Scientist: The target is a TM2 domain-containing protein from Bacilli, possibly just one domain of it: MKVNKIVYIVLALFLGNFGVHRFYAGKNGSGLLHLAFFWTGIPHVIAIISAINTMLFRPADKHGNITF

The starting minibinder is: PPPPPSAAKIIFVIINAILQEIAIELLKEDLREEIEEGLEERIRADGGEGEEEYEEPAEALLELAEAGAYGTQYYNTTILIAAL

Modelled complex:
């Protein structure tokens, strides 16, 4: 599934604790996993690393989209 | 002398710690899969060059995620003990 790289990163940084970035990417299992543990704050840490990984290592296509 | 901690308090703290350990393991493996997928896409985009170039930074991200997650677990547990 192709999604906007910038939107994914913003969602991961600000709404990542609830897995919104993963649901946006079509990874519903991952999103539910984040949501299942939202009260711990641990999913937010994971989401920040996901944003960094995307920012540095996922190449965007000519339309600014990345593939999941 | 201060009253001893109740068994309910001790059990609740232990259960909370176990839940956080489960969360760390599940979320860490989910993140590992995401990073490995991205590593493959990066290598393909670079023409199959330099798998070694990206493996070390990818491992560093996982280590950072793990350290952050366990730090959060420690913080949560400390706050819970203080609150109870």
């Amino acid at each position: 599934m192709k999604v906007n790289k910038i939107v994914y990163i913003v969602l991961a940084l600000f709404l990542g604790n609830f897995g919104v970035h993963r649901f946006y990417a079509g990874k519903n299992g991952s999103g539910l996993l984040h949501l299942a543990f939202f009260w711990t704050g641990i999913p937010h840490v994971i989401a920040i690393i996901s944003a960094i990984n995307t920012m540095l290592f996922r190449p965007a296509d000519k339309h600014g989209n990345i593939t999941f | 002398p201060p009253p001893p901690p109740s068994a309910a308090k001790i059990i609740f703290v232990i259960i909370n710690a176990i839940l956080q350990e489960i969360a760390i393991e599940l979320l860490k493996e989910d993140l590992r899969e995401e990073i490995e997928e991205g590593l493959e896409e990066r290598i393909r985009a670079d023409g199959g060059e330099g798998e070694e170039e990206y493996e070390e930074p990818a491992e560093a991200l996982l280590e950072l995620a793990e350290a952050g997650a366990y730090g959060t677990q420690y913080y949560n547990t400390t706050i819970l003990i203080a609150a109870l």

Every structure and every effect on binding described here comes from computation, not measurement.

Estimate whether the binder change L64→D improves, impairs or maintains binding, with the starting design as the reference.

Colleague: It likely maintains binding, so the reference stays. Binder L64, in helix 2, rests against target I49, which the aspartate only grazes. Trading a hydrophobic side chain for a short, charged one has little effect, suggesting that this contact is peripheral.

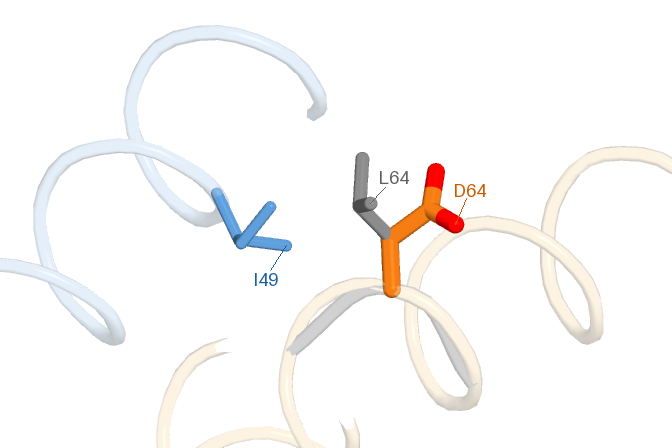
Binder change L64→D beside target I49, with the old side chain in gray, the new one in orange and the target in blue. Here and below, any dashes link polar atoms that lie close in one sampled model; the discussion ignores those that don't recur across predictions.

Scientist: Report the expected binding outcome of T72→L relative to the reference.

Colleague: Likely comparable, and the change is not kept. In helix 2, binder T72 lies against target I42. Leucine keeps that contact and reaches target G41, while binder L19 gains a contact with target W39. A greasier side chain seems to fit here without bringing a clear benefit.

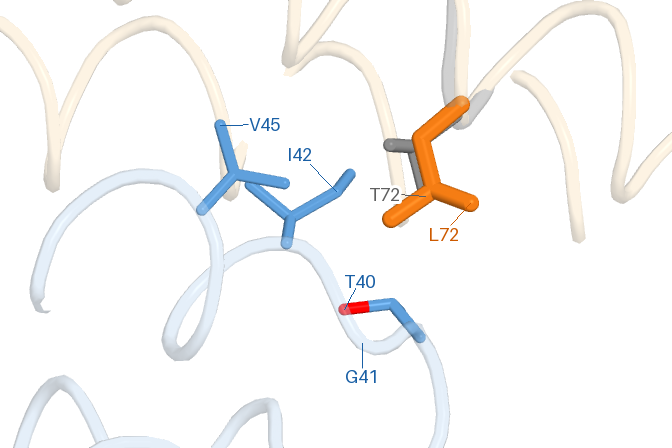
Binder change T72→L with target T40, G41, I42 and V45.

Scientist: Is the T72→I mutant worse at binding the target than the reference?

Colleague: No, it is predicted to be equivalent, so threonine stays. Isoleucine branches next to the backbone as threonine does, but lacks the hydroxyl and reaches farther. It holds on to target I42 and adds target V45. Again, extra hydrophobic contact at this spot makes little difference.

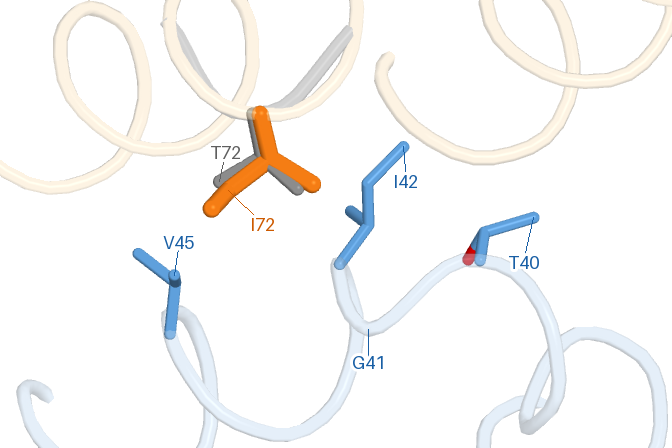
Binder change T72→I with target T40, G41, I42 and V45.

Scientist: In your view, is the L27→G mutant a gain or a loss for binding?

Colleague: A large predicted loss, and it is discarded. Binder L27, in helix 1, nestles among target L33, H34, I42, P43 and I46. The glycine mutant cannot be placed reliably on the target, so its contacts are uncertain. Removing the side chain probably leaves this largely hydrophobic patch unfilled, and glycine's flexibility may also weaken the helix.

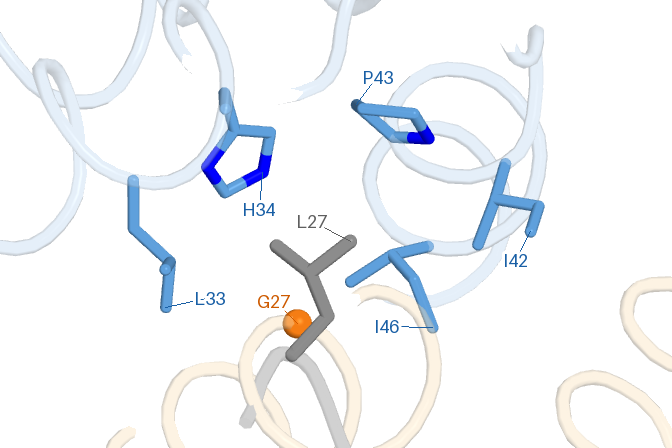
Binder change L27→G, with the mutant laid onto the reference's pose, near target L33, H34, I42, P43 and I46.

Scientist: Estimate whether I22→A improves, impairs or maintains binding.

Colleague: It likely maintains binding, leaving the reference as it is. Binder I22, in helix 1, only brushes target F37, and alanine has no lasting contact with the target. The bulk of the isoleucine appears to contribute little to the interface.

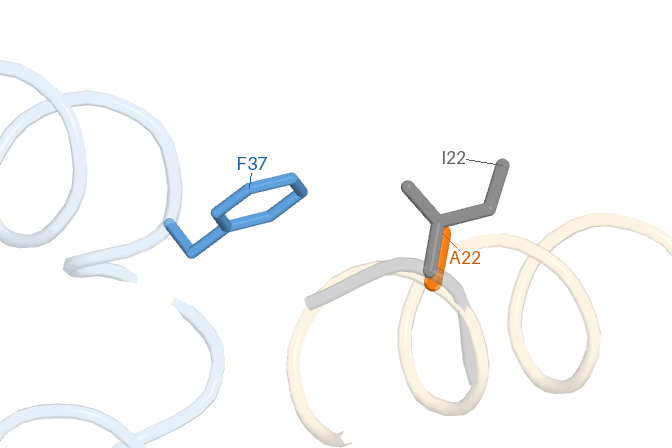
Binder change I22→A near target F37.

Scientist: What is the expected outcome of L27→I relative to the reference?

Colleague: Binding is likely impaired, so leucine stays. Isoleucine still meets target L33, P43 and I46 and picks up F37, but it loses H34 and I42. Elsewhere, binder I35 loses its contact with target N53. Since leucine and isoleucine are alike in size and hydrophobicity, the patch seems to select for shape, favoring a branch farther from the backbone.

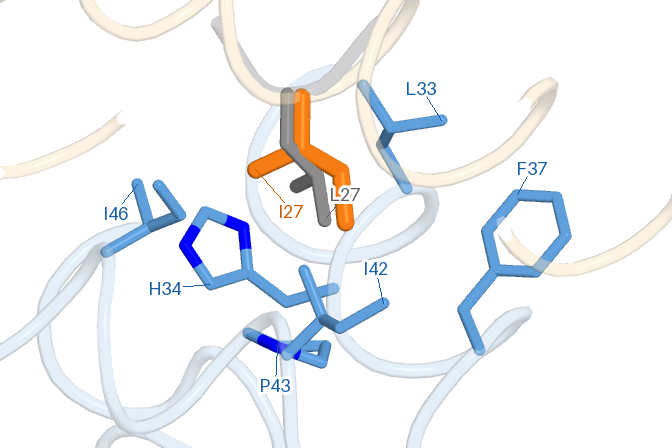
Binder change L27→I among target L33, H34, F37, I42, P43 and I46.

Scientist: Is the Q20→V mutant worse at binding than the reference?

Colleague: Yes, it is predicted to be worse, and it is dropped. Binder Q20, in helix 1, lies across target T40 and I42, whereas valine meets only T40. A new contact between binder T72 and target G41 does not compensate. Glutamine has a polar tip, but its length probably lets it cover surface that the shorter valine cannot reach.

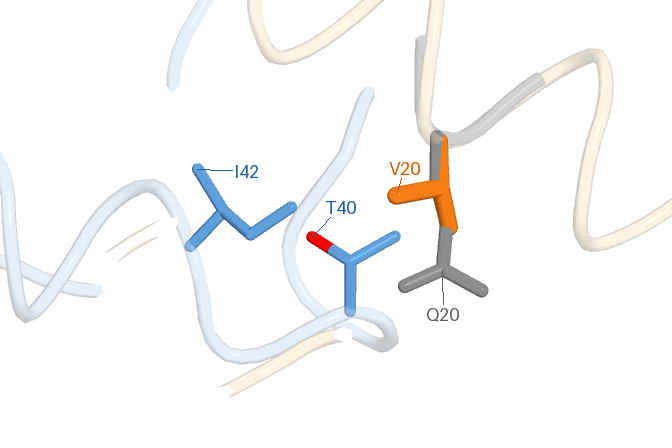
Binder change Q20→V with target T40 and I42.

Scientist: Do you see E25→K as a gain or a loss for binding?

Colleague: Seemingly neither; the prediction is a wash, and the reference stands. Neither glutamate nor lysine at this helix 1 position makes a consistent contact with the target, which may be why even a charge reversal is tolerated.

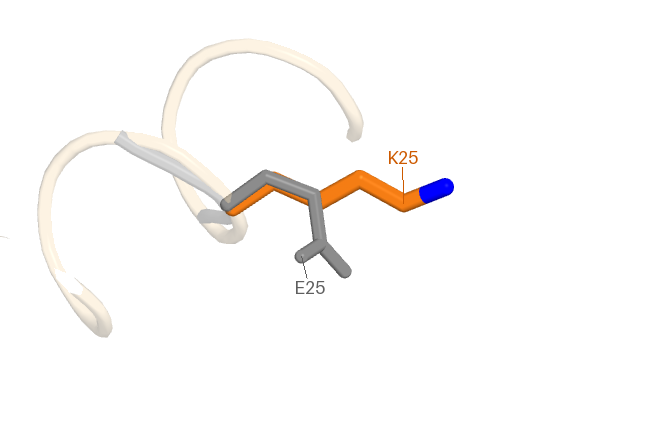
Binder change E25→K, with no target residue close enough to be drawn.

Scientist: Estimate whether A45→E improves, impairs or maintains binding.

Colleague: It likely maintains binding and is not carried forward. Binder A45, in helix 1, has no stable contact with the target in the reference. The longer glutamate just skims target P59, a loop residue that offers no charge for it to pair with.

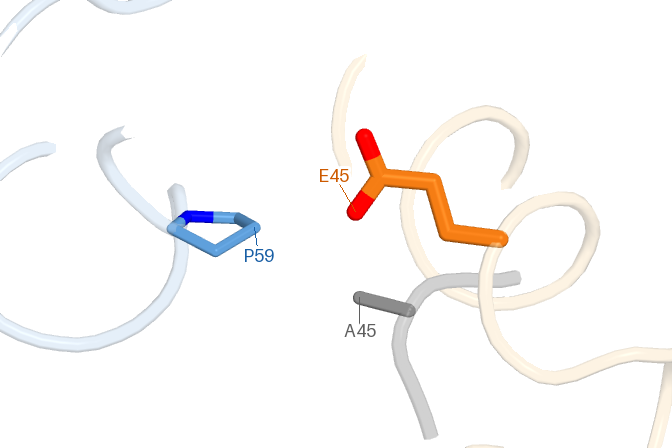
Binder change A45→E near target P59.

Scientist: Report the expected binding outcome of L64→S relative to the reference.

Colleague: Likely comparable, so leucine remains. Like aspartate, the small, polar serine reduces the packing against target I49 to a glancing touch. Together these mutants suggest that binder position 64 does not need a large hydrophobic side chain.

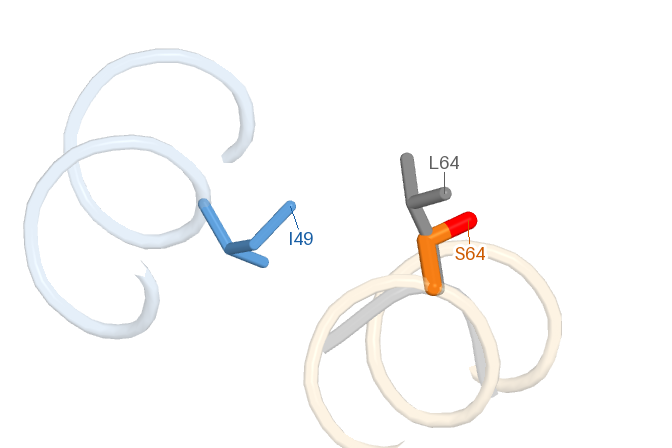
Binder change L64→S beside target I49.

Scientist: Is the E41→Y mutant worse at binding than the reference?

Colleague: No, it is computed to be equivalent, and it is not adopted. Binder E41, in helix 1, has no persistent contact in the reference, while tyrosine lies against target R58, P59 and T67. However, binder E34 loses its backbone hydrogen bond with target R58, and binder P57 comes away from target F57. The gains and losses may cancel.

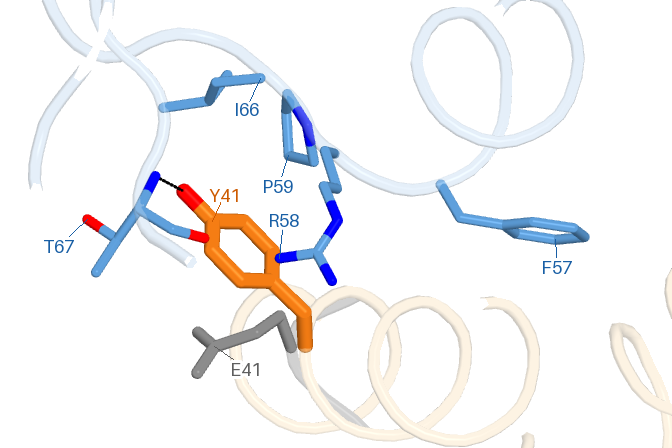
Binder change E41→Y with target F57, R58, P59, I66 and T67.

Scientist: Would you call T72→V a gain or a loss for binding?

Colleague: Neither, by the prediction, so the reference is unchanged. Valine has nearly the shape of threonine, with a methyl in place of the hydroxyl, and it sits against target I42 just as threonine does. The hydroxyl therefore seems dispensable.

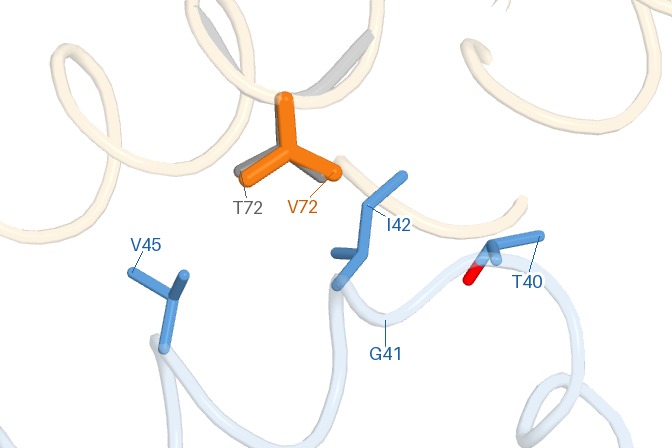
Binder change T72→V with target T40, G41, I42 and V45.

Scientist: Estimate whether L61→E improves, impairs or maintains binding.

Colleague: It likely maintains binding, and leucine stays. Binder L61, in helix 2, contacts target I49, I52, N53 and F57. Glutamate gives up the isoleucines, but remains against N53 and F57 and forms a hydrogen bond to N53. That polar interaction may offset the lost hydrophobic packing, so a residue with broad contacts can still be replaceable.

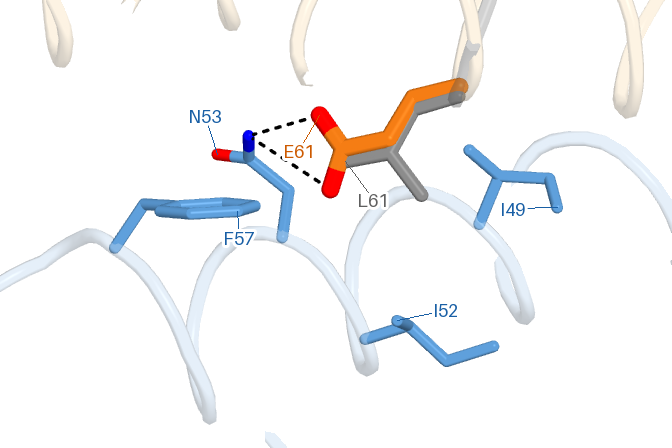
Binder change L61→E with target I49, I52, N53 and F57.

Scientist: Report the expected binding outcome of E34→D relative to the reference.

Colleague: Likely improved, and this mutant becomes the reference. Binder E34, in helix 1, packs against target R22 and forms a salt bridge with it. It also has hydrogen bonds to target Y8 and S50 and a backbone hydrogen bond with target R58. Aspartate loses the Y8 bond, keeps the rest and adds a salt bridge with R58. Binder E41 also settles against target P59. The charge is the same, so the shorter side chain probably positions it better between the arginines.

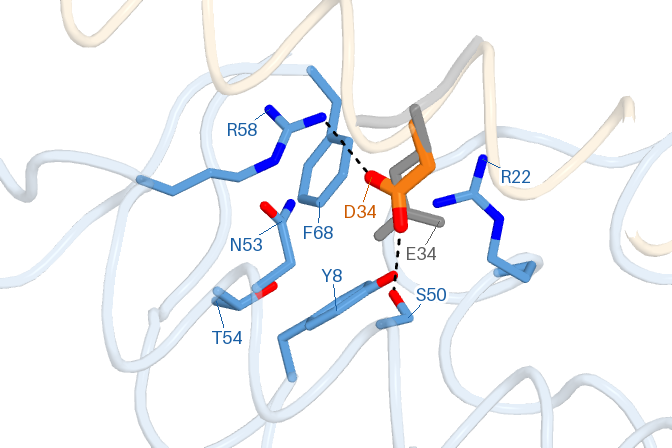
Binder change E34→D with nearby target residues, including Y8, R22, S50 and R58.

Scientist: Is the G68→I mutant worse at binding than this new reference?

Colleague: No, it is predicted to be equivalent, and glycine stays. Binder G68, in helix 2, hardly reaches target V45, while isoleucine packs against it. There appears to be room for a hydrophobic side chain, but filling that room brings no clear advantage.

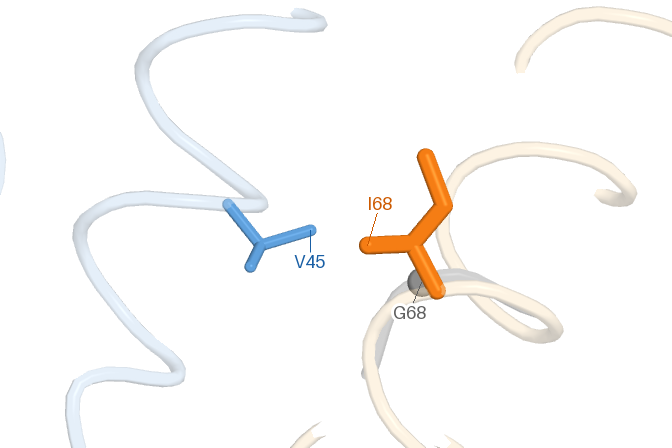
Binder change G68→I beside target V45.

Scientist: In your view, is P57→I a gain or a loss for binding?

Colleague: It comes out as a predicted wash and is not kept. At this helix 2 position, both proline and isoleucine lean on target F57. Around it, binder D34 gains a backbone hydrogen bond with target N53, and binder L61 gains contact with target I52. Binder R42 shifts its hydrogen bond from the backbone of target F57 to that of L56, and binder E41 and R42 both lose target P59. The contacts seem to rearrange without a net benefit.

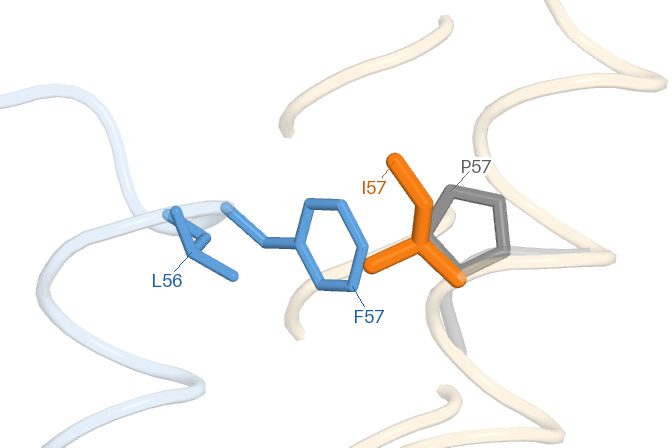
Binder change P57→I with target L56 and F57.

Scientist: Estimate whether A83→Q improves, impairs or maintains binding.

Colleague: It likely improves binding, so the reference now carries E34→D + A83→Q. Binder position 83 lies in helix 2, near the end of the chain, and neither alanine nor glutamine touches the target consistently. The contacts do not explain this result.

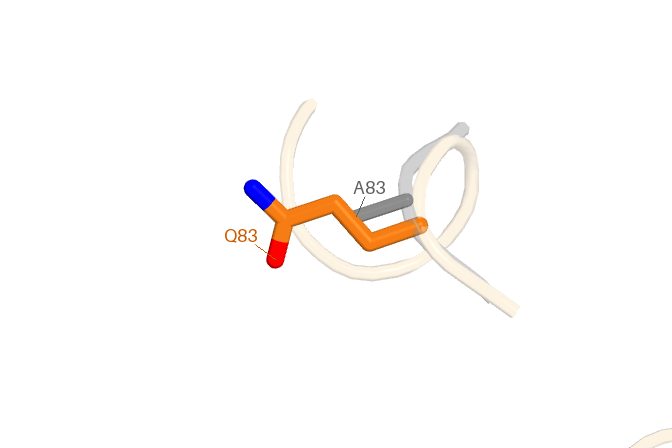
Binder change A83→Q, with no target residue close enough to be drawn.

Scientist: What binding outcome do you expect for A7→E relative to that reference?

Colleague: Likely comparable, so alanine stays. Binder position 7 is early in helix 1 and has no regular contact with the target before or after the change. The added negative charge presumably has no partner there.

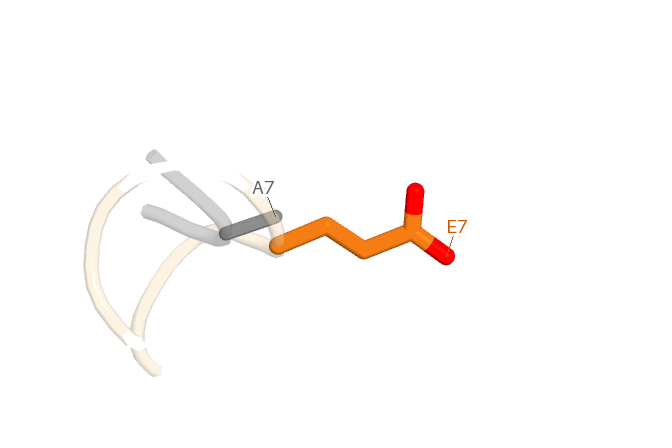
Binder change A7→E, with no target residue close enough to be drawn.

Scientist: With E34→D + A83→Q in place, is the T72→V mutant worse at binding than the reference?

Colleague: No, it is again predicted to be equivalent, and threonine is retained. Both side chains rest on target I42, so the hydroxyl appears just as unimportant in this background.

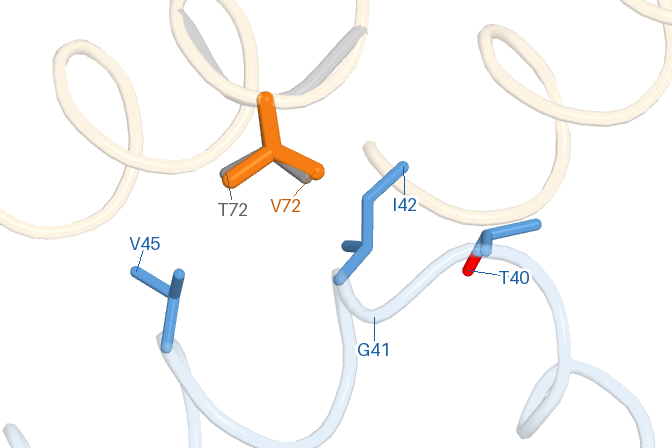
Binder change T72→V with target T40, G41, I42 and V45.

Scientist: Which design is best overall?

Colleague: The one carrying E34→D + A83→Q. It is predicted to bind far better than the starting design, and its interface is modelled with confidence. Its sequence is: PPPPPSAAKIIFVIINAILQEIAIELLKEDLREDIEEGLEERIRADGGEGEEEYEEPAEALLELAEAGAYGTQYYNTTILIAQL

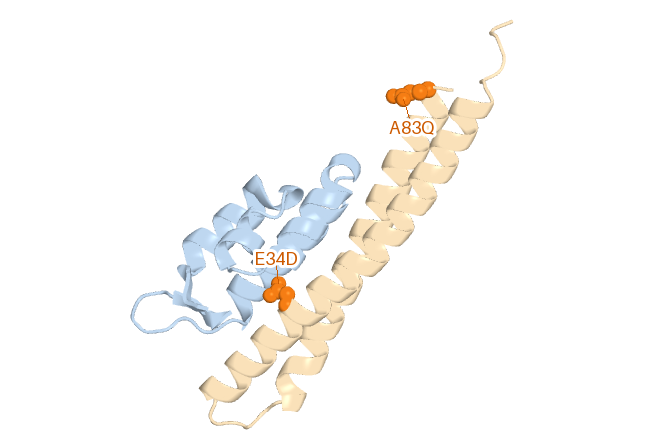
The whole final complex, with the target in pale blue, the binder in pale orange and the side chains changed by E34→D + A83→Q as orange spheres.

Scientist: What does this target want from a binder?

Colleague: The predictions favor an interface anchored by helix 1. At binder position 27 they favor leucine, fitted among target L33, H34, I42, P43 and I46. At position 20 they prefer glutamine to valine, apparently for its reach across target T40 and I42. At position 34 they prefer aspartate to glutamate, paired with target R22 and R58 and hydrogen-bonded to S50. In helix 2, glutamine at position 83 is also favored, for no evident reason.

Other modelled contacts include binder L31 against target I46, I49 and S50, a hydrogen bond from binder D30 to target S30, and salt bridges from binder E37 to target K27 and R58, though no mutant tests their importance.

Binder positions 57, 61, 64, 68 and 72 accept the changes tried with little predicted effect, as do 7, 22, 25, 41 and 45, and simply adding hydrophobic contact at 68 or 72 earns nothing clear. What the predictions disfavor is removing the side chain at position 27, moving its branch next to the backbone, or shortening position 20 to valine.